# Reading a Nanobody Interface on a Carrier Domain

## The target surface

The target is a carrier domain-containing protein from Bacteria, and the binder is a nanobody. The covered surface is mostly helical and greasy. Leu52, Ser59, Leu60, Val62, Leu63, Val66, Gly67, Pro79 and Leu82 lie in helices, and a short loop adds Thr76, Val77 and Pro78. Acidic residues Glu64, Glu70 and Asp71 line the same face. In carrier domains, the serine of an Asp-Ser-Leu motif, here Ser59, typically holds the phosphopantetheine arm.

Target sequence: MGHAGRVRATFLDLVQTSDAAPPPDPFVRDIVDILRRVSRLPIEPTLDSELLADLGFDSLQVLELVGEIEDHFKITVPPNDLARVRTVAQVAAEVRALVATPERRA

Starting nanobody: QVQLVESGGGPVEAGGSLRLSCAASGRTADILVMAWFRQAPGKEREFLSVLILVFNQTSIADSVKGRFTMSRDPAKITVYLQMNGLKPEDTAVYYCAAHSGYKFRSPDSPEEYDDWGQGTQVTVSS

Computed backbone of the complex, before any changes:
Amino acid sequence: MGHAGRVRATFLDLVQTSDAAPPPDPFVRDIVDILRRVSRLPIEPTLDSELLADLGFDSLQVLELVGEIEDHFKITVPPNDLARVRTVAQVAAEVRALVATPERRA
Amino acid sequence: QVQLVESGGGPVEAGGSLRLSCAASGRTADILVMAWFRQAPGKEREFLSVLILVFNQTSIADSVKGRFTMSRDPAKITVYLQMNGLKPEDTAVYYCAAHSGYKFRSPDSPEEYDDWGQGTQVTVSS
């Protein structure tokens, strides 16, 4: 029997031992860059930041943000998805799901 | 591919009220914004009100604030403009407009809207 799969470092161990602000995954990094472009104020978004309540976006800015996301990731975002998305993490999860869905590619 | 049909216009005496309706049909699932404009003879279209549907959030032009209110039917893509305290200066053709998609910046710019109704005439007699 081989010894494949005996890597002792787990994802949780790596996350727990890193106290620096590591580069976010590419989806989160790109979304944060778009958030900064749409916002007229300096912001420091975190995964738990809410677009309206924490980052100060109004409804028109959220529409603009989604349009920029569509262009950047080459996807189509269904309007019904906006009702369920409030945080940066939820935006990233939605974008990741849409990119993985061929009929939603623009 | 979106059709907008306004109704509820007509003659009304100064001080009176009217409620306009705009029913959307066709490919309505992608509509994000609906708005009311009006156009008096010889003038450009004037923005009155906008509704951002997913957030159920309205904005009204200062010129009609306190007299006009925009609302929607929660069961279908139909919007309303309640007009109170009507004046002869409110005489115009009233238009419903819609925008599908997320590239939308200036609610008061007619160029931003993809679809327009044919309009309904409101005539306020003094």

Both chains are numbered sequentially, so the nanobody numbers do not follow an antibody scheme. The structures and the binding outcomes here are computed predictions; nothing has been measured.

In the starting model, CDR1 places Leu32 against the target's Leu63 and Pro79. CDR2 brings Ile52, Val54 and Phe55 to the helices, while Gln57 hydrogen-bonds to the target's Ser59. CDR3 supplies Tyr102, Lys103, Phe104, Arg105 and Pro107. Each candidate below is compared with the parent, the best design so far.

## The charged edge of CDR3

What happens when two basic residues are replaced by uncharged ones? The candidate carries Lys103Asn + Arg105Tyr. In the parent, Lys103 forms a salt bridge with the target's Asp71, and Arg105 forms one with its Glu64.

Result: The predicted effect is neutral, and the parent stays as it was. Asn103 only grazes the target's Gly67, while Tyr105 lies against Glu64. Perhaps the new packing offsets the lost charge pairs, or those pairs contribute little in this model.

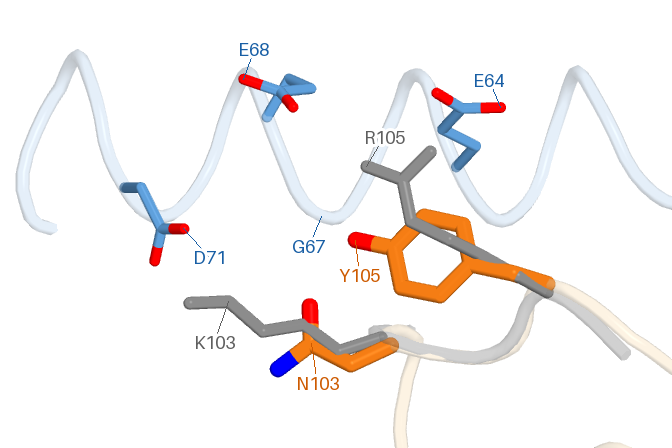
Close-up of Arg105Tyr and Lys103Asn, with the old side chains in gray, the new ones in orange and the target's Glu64, Gly67, Glu68 and Asp71 in blue. Each close-up shows one of several predicted models, with close polar atoms joined by dashes; only those that persist from model to model count as bonds in the text.

## The CDR1 tip and the end of CDR2

Can the outer parts of CDR1 and CDR2 be used differently? The candidate carries Asp30Phe + Gln57Asp. Asp30 just brushes the target's Pro79, and Gln57 hydrogen-bonds to Ser59.

Result: The pair is predicted to stabilize the complex, and both substitutions pass into the new parent. Phe30 now covers the target's Thr76, Pro78 and Pro79. Asp57 keeps the hydrogen bond to Ser59 and also packs on it, though Ile52 loses Leu60. An aromatic ring plausibly suits a proline-rich patch better than a charged side chain does, but the two substitutions are not separated.

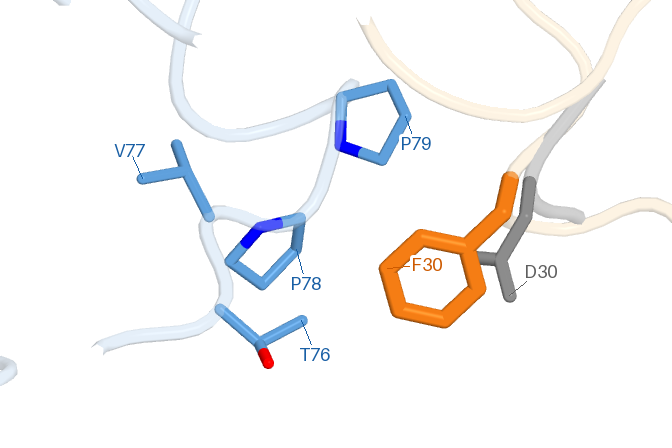
Close-up of Asp30Phe beside the target's Thr76, Val77, Pro78 and Pro79.

## The greasy groove across the loops

Would a larger aromatic ring suit position 102? The candidate carries Ala29Gln + Tyr102Trp. Ala29 grazes the target's Pro79. Tyr102 sits among Leu63, Val66, Gly67, Glu70, Val77 and Leu82, and hydrogen-bonds to the backbone of Val77.

Result: The predicted effect is negative, so the parent is kept. Trp102 retains the hydrogen bond and gains the target's Pro79 but gives up Gly67. Gln29 still only grazes Pro79, and Phe30 loses Thr76 and Pro78. The bulkier ring may disturb its neighbors, though the pair leaves this unproven.

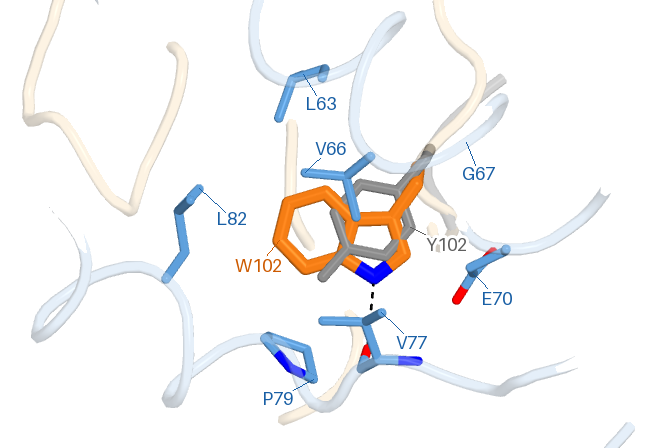
Close-up of Tyr102Trp with the target's Leu63, Val66, Gly67, Glu70, Val77, Pro79 and Leu82.

What if two hydrophobic side chains each become tyrosine? The candidate carries Leu32Tyr + Phe55Tyr. Leu32 rests on the target's Leu63 and Pro79, and Phe55 on Ser59 and Val62.

Result: This candidate is predicted to destabilize the complex by a large margin; the parent is unchanged. Tyr32 gains a hydrogen bond to the target's Val77 backbone but loses Leu63. Tyr55 adds Leu52 to its old contacts. Meanwhile Phe30 loses Pro78 and Pro79, and Tyr102 loses Leu82. A bigger, more polar residue at position 32 may crowd this greasy area, but the pair does not isolate it.

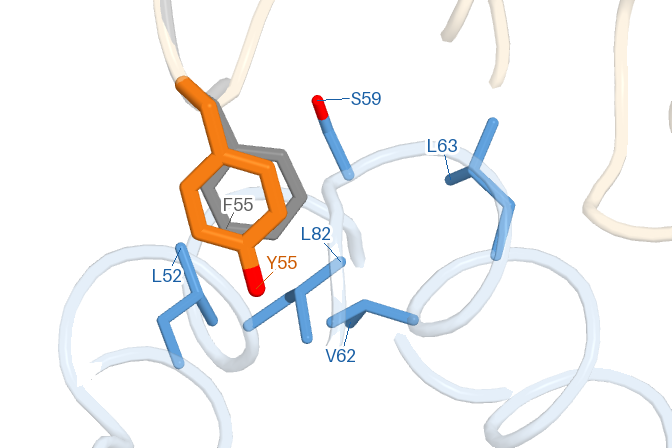
Close-up of Phe55Tyr with the target's Leu52, Ser59, Val62, Leu63 and Leu82.

How does tryptophan at 102 fare beside a proline? The candidate carries Tyr102Trp + Lys103Pro. Tyr102 has the broad footprint and Val77 backbone hydrogen bond described above, and Lys103 pairs with the target's Asp71.

Result: The predicted effect is strongly negative, and neither substitution is kept. Trp102 preserves the hydrogen bond, while Pro103 just skims the target's Leu63 and Gly67. Phe30 again loses Thr76 and Pro78. Losing the lysine's charge is an incomplete explanation, since Lys103Asn was tolerated alongside Arg105Tyr; proline's rigidity may add to the problem.

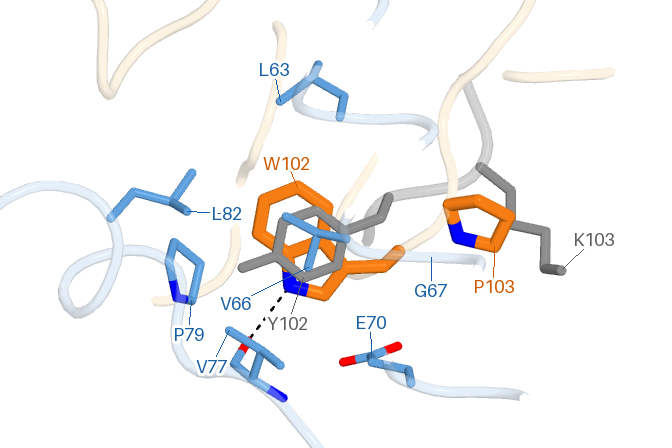
Close-up of Tyr102Trp and Lys103Pro with the target's Leu63, Val66, Gly67, Glu70, Val77, Pro79 and Leu82.

Could a basic side chain at 102 exploit the nearby acids? The candidate carries Asp57Phe + Tyr102Lys. Asp57 hydrogen-bonds to and packs on the target's Ser59; Tyr102 spans the groove from Leu63 to Leu82.

Result: A large destabilization is predicted, and the parent stands. The model does not place this candidate reliably, so its new contacts cannot be read. Lysine has the right charge for the target's Glu70 but no aromatic ring, and phenylalanine cannot replace aspartate's side-chain hydrogen bond. Either change could contribute.

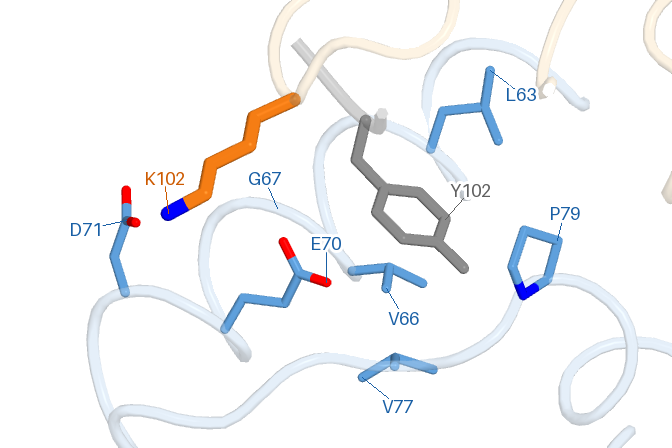
Close-up of Tyr102Lys, the variant laid onto the earlier design's pose, with the target's Leu63, Val66, Gly67, Glu70, Asp71, Val77 and Pro79.

Is a purely aliphatic side chain enough at 102? The candidate carries Val33Ile + Phe55Tyr + Tyr102Leu. Val33 grazes the target's Leu63, Phe55 touches Ser59 and Val62, and Tyr102 holds its usual groove contacts.

Result: The trio is predicted to destabilize the complex severely, so the parent does not change. Ile33 now packs on Leu63, and Tyr55 gains a hydrogen bond to the target's Leu82 backbone. Leu102 reaches Val66, Val77, Pro78, Pro79 and Leu82, but loses Leu63, Gly67, Glu70 and the Val77 hydrogen bond. Leucine's lack of both ring and hydroxyl is a reasonable suspect, not an isolated cause.

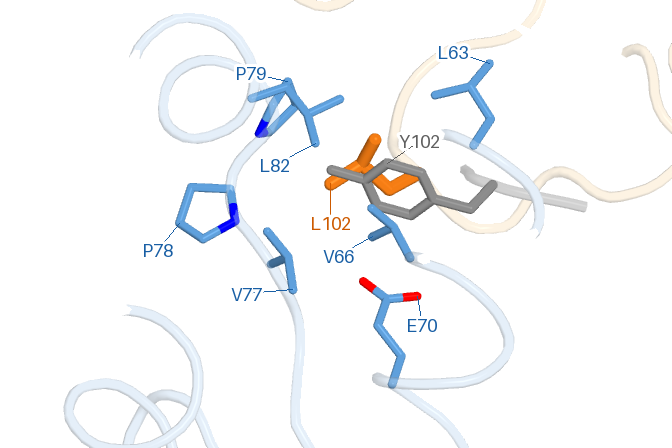
Close-up of Tyr102Leu with the target's Leu63, Val66, Glu70, Val77, Pro78, Pro79 and Leu82.

What do two neighboring CDR3 aromatics contribute? The candidate carries Tyr102Ala + Phe104Glu. Tyr102 fills the groove, and Phe104 leans on the target's Leu60.

Result: The predicted effect is negative, and large; the parent remains. No trustworthy placement emerges, which leaves the new contacts unknown. Alanine removes most of the side chain at 102, while glutamate puts a charge where phenylalanine met a leucine. Both changes seem ill-suited to a greasy surface.

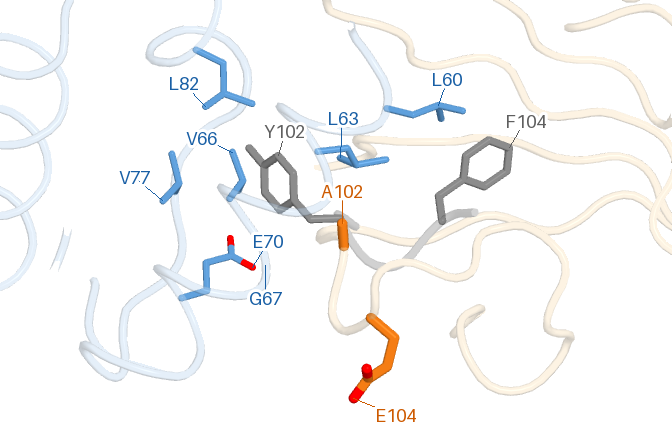
Close-up of Tyr102Ala and Phe104Glu with the target's Leu60, Leu63, Val66, Gly67, Glu70, Val77 and Leu82.

## CDR1 and CDR3 around Leu63

Can CDR1 exchange one set of hydrophobic shapes for another? The candidate carries Phe30Tyr + Leu32Phe. Phe30 covers the target's Thr76, Pro78 and Pro79, and Leu32 touches Leu63 and Pro79.

Result: The complex is predicted to be strongly destabilized, and the parent keeps its CDR1. Tyr30 and Phe32 each retain only Pro79. Ile52, Lys103 and Arg105 pick up packing on the target's Leu60, Gly67 and Glu64, respectively. Those gains evidently do not compensate in the prediction, perhaps because CDR1 loses its hold on Leu63 and the loop.

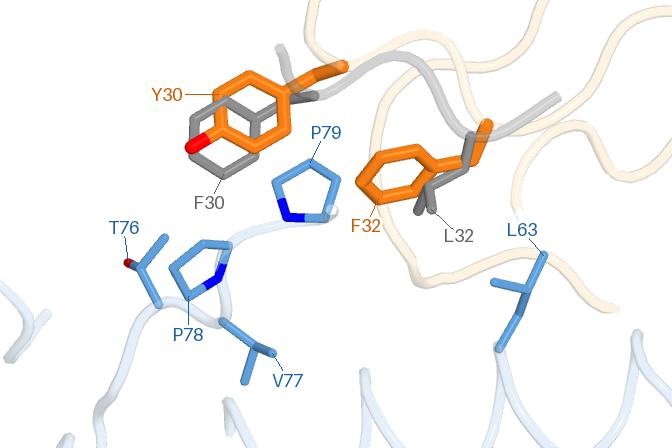
Close-up of Phe30Tyr and Leu32Phe with the target's Leu63, Thr76, Val77, Pro78 and Pro79.

What does the same CDR1 pair do when position 102 changes too? The candidate carries Phe30Tyr + Leu32Phe + Tyr102Asn. The first two residues contact the loop, Leu63 and Pro79, and Tyr102 occupies the groove.

Result: Again the predicted effect is strongly negative, and nothing is carried forward. Here Tyr30 packs on the target's Thr76 and Pro78, and Phe32 spreads over Leu63, Val66, Pro78 and Pro79. Asn102, however, merely skims Gly67 and Glu70. Its small, polar side chain probably fills the groove poorly, although the CDR1 pair already fares badly without it.

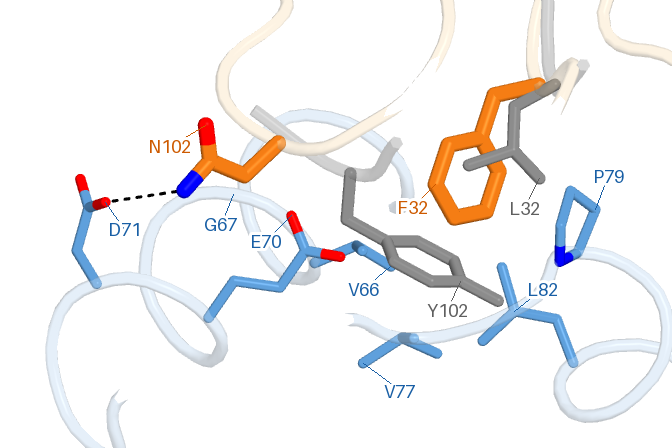
Close-up of Tyr102Asn and Leu32Phe, the old binder laid onto the new pose, with the target's Val66, Gly67, Glu70, Asp71, Val77, Pro79 and Leu82.

Does arginine at 102 work beside a smaller change at 57? The candidate carries Asp57Asn + Tyr102Arg. Asp57 hydrogen-bonds to the target's Ser59, and Tyr102 packs through the groove.

Result: This combination is predicted to destabilize the complex greatly, and the parent is retained. Its placement is too uncertain to list contacts. Asparagine is still polar, so the loss of Tyr102's aromatic ring may matter more, but the pair cannot settle it.

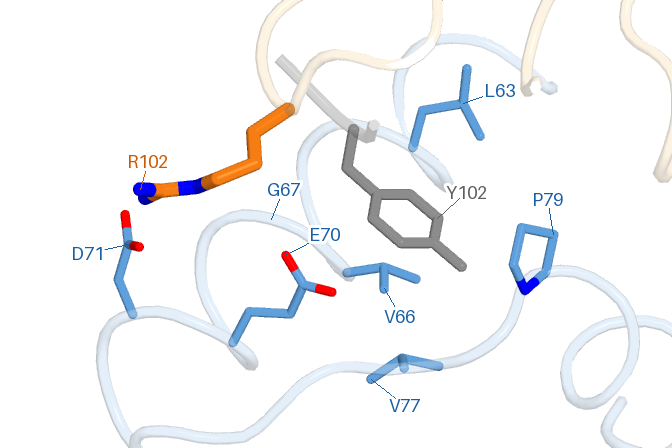
Close-up of Tyr102Arg, the variant laid onto the earlier design's pose, with the target's Leu63, Val66, Gly67, Glu70, Asp71, Val77 and Pro79.

What if charge enters CDR2 and CDR3 together? The candidate carries Ile52Arg + Tyr102Asp + Pro107Gly. Ile52 packs on the target's Ser59 and Leu63, Tyr102 lines the groove, and Pro107 meets Leu60.

Result: The predicted effect is negative by a wide margin, leaving the parent intact. The pose is unreliable, so no new contacts can be assigned. Aspartate at 102 would place negative charge near the target's Glu70, a likely source of repulsion, but three changes arrive together.

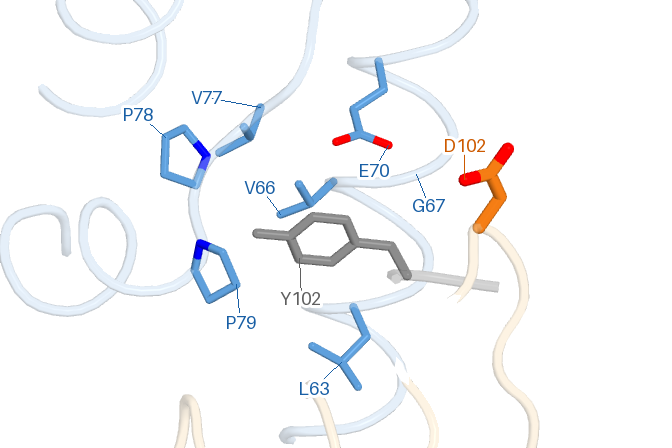
Close-up of Tyr102Asp, the variant laid onto the earlier design's pose, with the target's Leu63, Val66, Gly67, Glu70, Val77, Pro78 and Pro79.

## CDR2 along the Ser59 helix

Can two tyrosines serve in CDR2? The candidate carries Ile52Tyr + Phe55Tyr. Ile52 touches the target's Ser59 and Leu63, and Phe55 touches Ser59 and Val62.

Result: The pair is predicted to stabilize the complex, and both tyrosines join the parent. Tyr52 keeps Ser59 and Leu63, Tyr55 adds Leu52, and Phe104 gains Leu63. Some packing disappears, including Pro107 on Leu60, but Asp57 keeps its hydrogen bond to Ser59. Tyrosine, both aromatic and polar, plausibly suits a surface that mixes serine with hydrophobic residues.

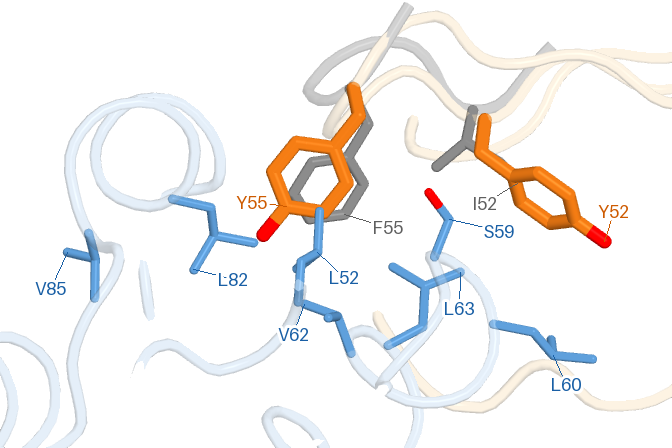
Close-up of Phe55Tyr and Ile52Tyr with the target's Leu52, Ser59, Leu60, Val62, Leu63, Leu82 and Val85.

How much do the CDR1 ring and the CDR2 acid matter together? The candidate carries Phe30Pro + Asp57Phe. Phe30 now packs on the target's Thr76 and Pro79, and Asp57 hydrogen-bonds to Ser59.

Result: The predicted effect is strongly negative, and the parent is unaltered. With no dependable placement, the replacement contacts are unknown. The candidate removes an aromatic ring from one site and a hydrogen-bonding side chain from the other; either loss could matter.

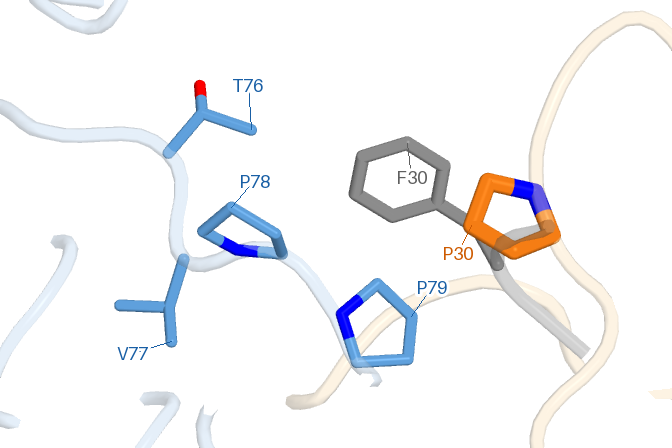
Close-up of Phe30Pro with the target's Thr76, Val77, Pro78 and Pro79.

Do slightly larger aliphatic residues fill space usefully? The candidate carries Val33Ile + Val54Leu + Ser109Asp. Val33 grazes the target's Leu63, Val54 packs on Leu82, and Ser109 has no steady target contact.

Result: No real change is predicted, so the parent stays in place. Ile33 packs on Leu63 and Leu54 adds Val62, while Phe104 loses Leu63. Asp109 still has no steady contact. The gains and the loss may roughly cancel.

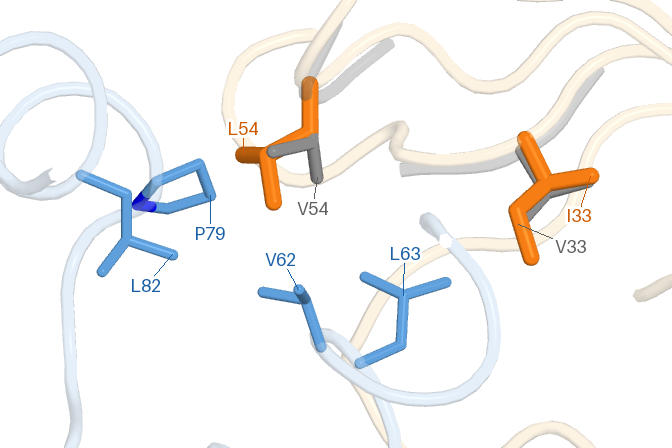
Close-up of Val54Leu and Val33Ile with the target's Val62, Leu63, Pro79 and Leu82.

What does the hydroxyl at 55 do? The candidate carries Val33Ile + Tyr55Phe. Val33 grazes the target's Leu63, and Tyr55 contacts Leu52, Ser59 and Val62.

Result: The substitutions are predicted to destabilize the complex, and Tyr55 remains in the parent. Phe55 gains Leu63 but loses Leu52, while Ile33 packs on Leu63. Since Val33Ile also appears in the neutral candidate just before, suspicion falls on the lost hydroxyl, without proof.

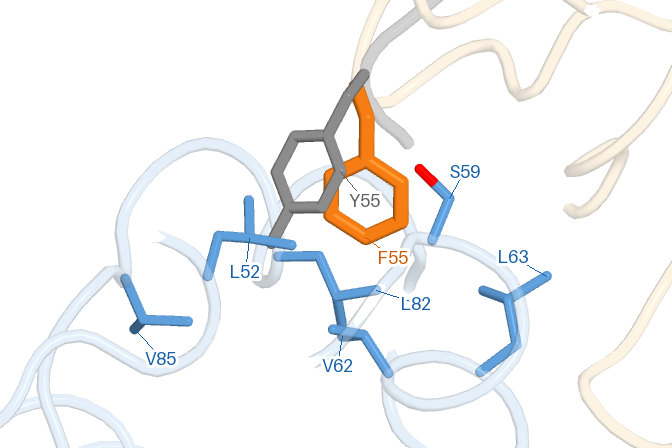
Close-up of Tyr55Phe with the target's Leu52, Ser59, Val62, Leu63, Leu82 and Val85.

## From CDR3 back to the loop edges

Are close chemical relatives interchangeable here? The candidate carries Val33Leu + Lys103Arg + Phe104Tyr. Val33 grazes the target's Leu63, Lys103 pairs with Asp71, and Phe104 rests on Leu60 and Leu63.

Result: A large destabilization is predicted, and all three parent residues stay. The model gives no reliable pose. Arginine keeps the positive charge, so charge loss cannot be the reason; a hydroxyl added at 104 may sit poorly against leucines, but the contacts cannot confirm it.

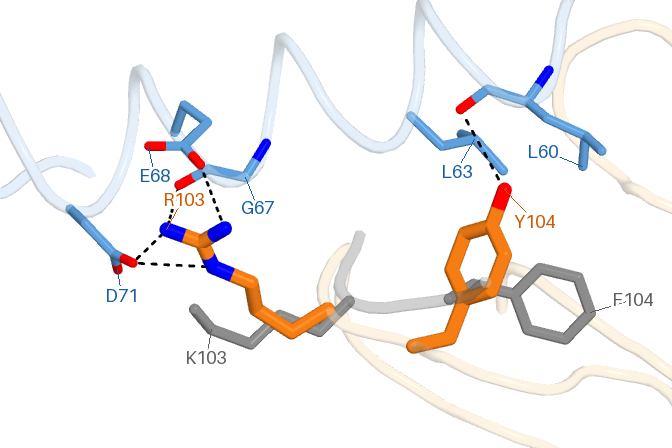
Close-up of Lys103Arg and Phe104Tyr with the target's Leu60, Leu63, Gly67, Glu68 and Asp71.

What can substitutions mostly away from the target do? The candidate carries Ile31Leu + Val54Leu + Ser109Asp. Ile31 and Ser109 have no steady target contact, while Val54 packs on Leu82.

Result: The trio is predicted to stabilize the complex, and all three substitutions enter the parent. Leu54 still packs on Leu82, Leu31 and Asp109 still lack steady contacts, and Phe30 gains the target's Val77. These contacts explain little. Val54Leu + Ser109Asp gave no benefit with Val33Ile, so the partner in CDR1 seems to matter.

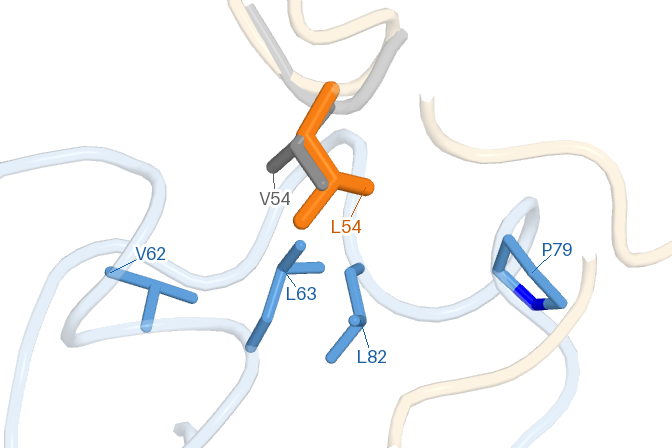
Close-up of Val54Leu with the target's Val62, Leu63, Pro79 and Leu82.

Can new polar contacts replace aromatic packing? The candidate carries Phe30Leu + Tyr102Arg + Lys103His. Phe30 covers the target's Thr76, Val77, Pro78 and Pro79, Tyr102 fills the groove, and Lys103 pairs with Asp71.

Result: The predicted effect is strongly negative, and the parent is left alone. Arg102 forms salt bridges with the target's Glu70 and Asp71, and His103 hydrogen-bonds to Asp71. Yet Leu30 keeps only Pro79, and Arg102 loses the hydrophobic groove. The new charge pairs apparently do not repay that lost packing.

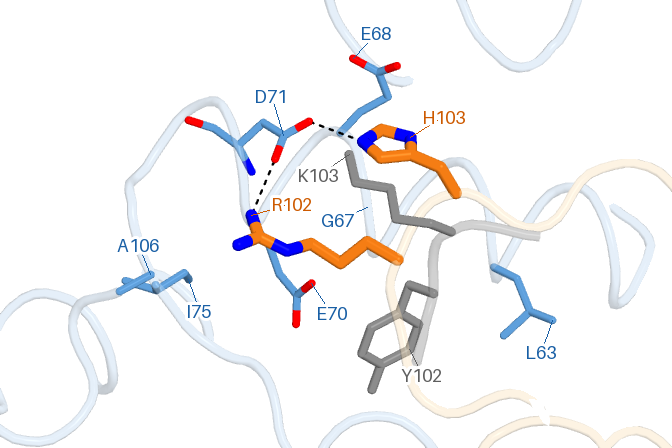
Close-up of Tyr102Arg and Lys103His with the target's Leu63, Gly67, Glu68, Glu70, Asp71, Ile75 and Ala106.

## The assembled interface

The overall best design is therefore the last parent, with Asp30Phe + Ile31Leu + Ile52Tyr + Val54Leu + Phe55Tyr + Gln57Asp + Ser109Asp relative to the start. Together these changes are predicted to stabilize the complex by a large margin, and the interface is modelled with confidence.

Final nanobody: QVQLVESGGGPVEAGGSLRLSCAASGRTAFLLVMAWFRQAPGKEREFLSVLYLLYNDTSIADSVKGRFTMSRDPAKITVYLQMNGLKPEDTAVYYCAAHSGYKFRSPDDPEEYDDWGQGTQVTVSS

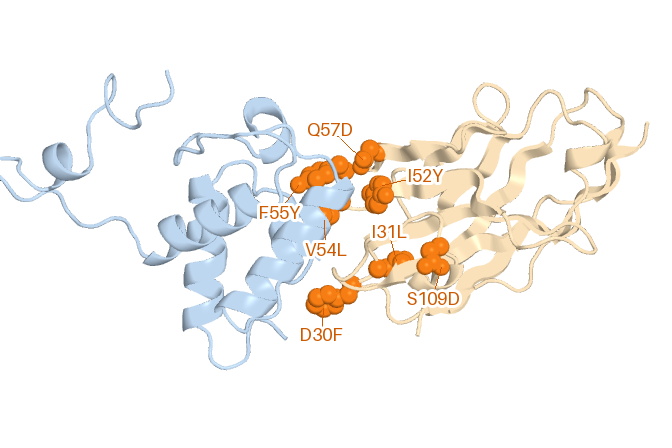
The whole final complex, with the target in pale blue, the binder in pale orange and the side chains that differ from the start as orange spheres.

## What this target wants from a binder

The predictions favor a tyrosine at 102, in the groove between the target's Leu63 and Leu82. Its ring packs there while its side chain hydrogen-bonds to the Val77 backbone. Every candidate that replaces it fares worse, whether with tryptophan, leucine, alanine, asparagine, aspartate, lysine or arginine. Each had companions, so the size of its own share is uncertain, but attraction to nearby acids looks like a poor substitute for packing.

Around that center, the predictions favor phenylalanine at 30 against the Thr76 to Pro79 stretch and leucine at 32 against Leu63 and Pro79. Tyrosine or phenylalanine at 32 appears only in strongly disfavored combinations. Phenylalanine at 104 suits Leu60 and Leu63; glutamate and tyrosine there both accompany large predicted losses.

In CDR2, tyrosines at 52 and 55 are favored as a pair along Ser59 and its hydrophobic neighbors. Tyrosine at 55 does not rescue unfavorable changes elsewhere. Aspartate at 57 offers a hydrogen bond to Ser59, and leucine at 54 is acceptable against Leu82, though its own benefit is unresolved.

Lys103 can pair with Asp71, but that salt bridge does not look indispensable, since asparagine was tolerated with Tyr105. Proline, arginine and histidine at 103 appear only in poor combinations. Overall, the predictions favor keeping the aromatic and aliphatic core intact, placing polar groups where Ser59 or the Val77 backbone can meet them, and avoiding charge in the greasy groove.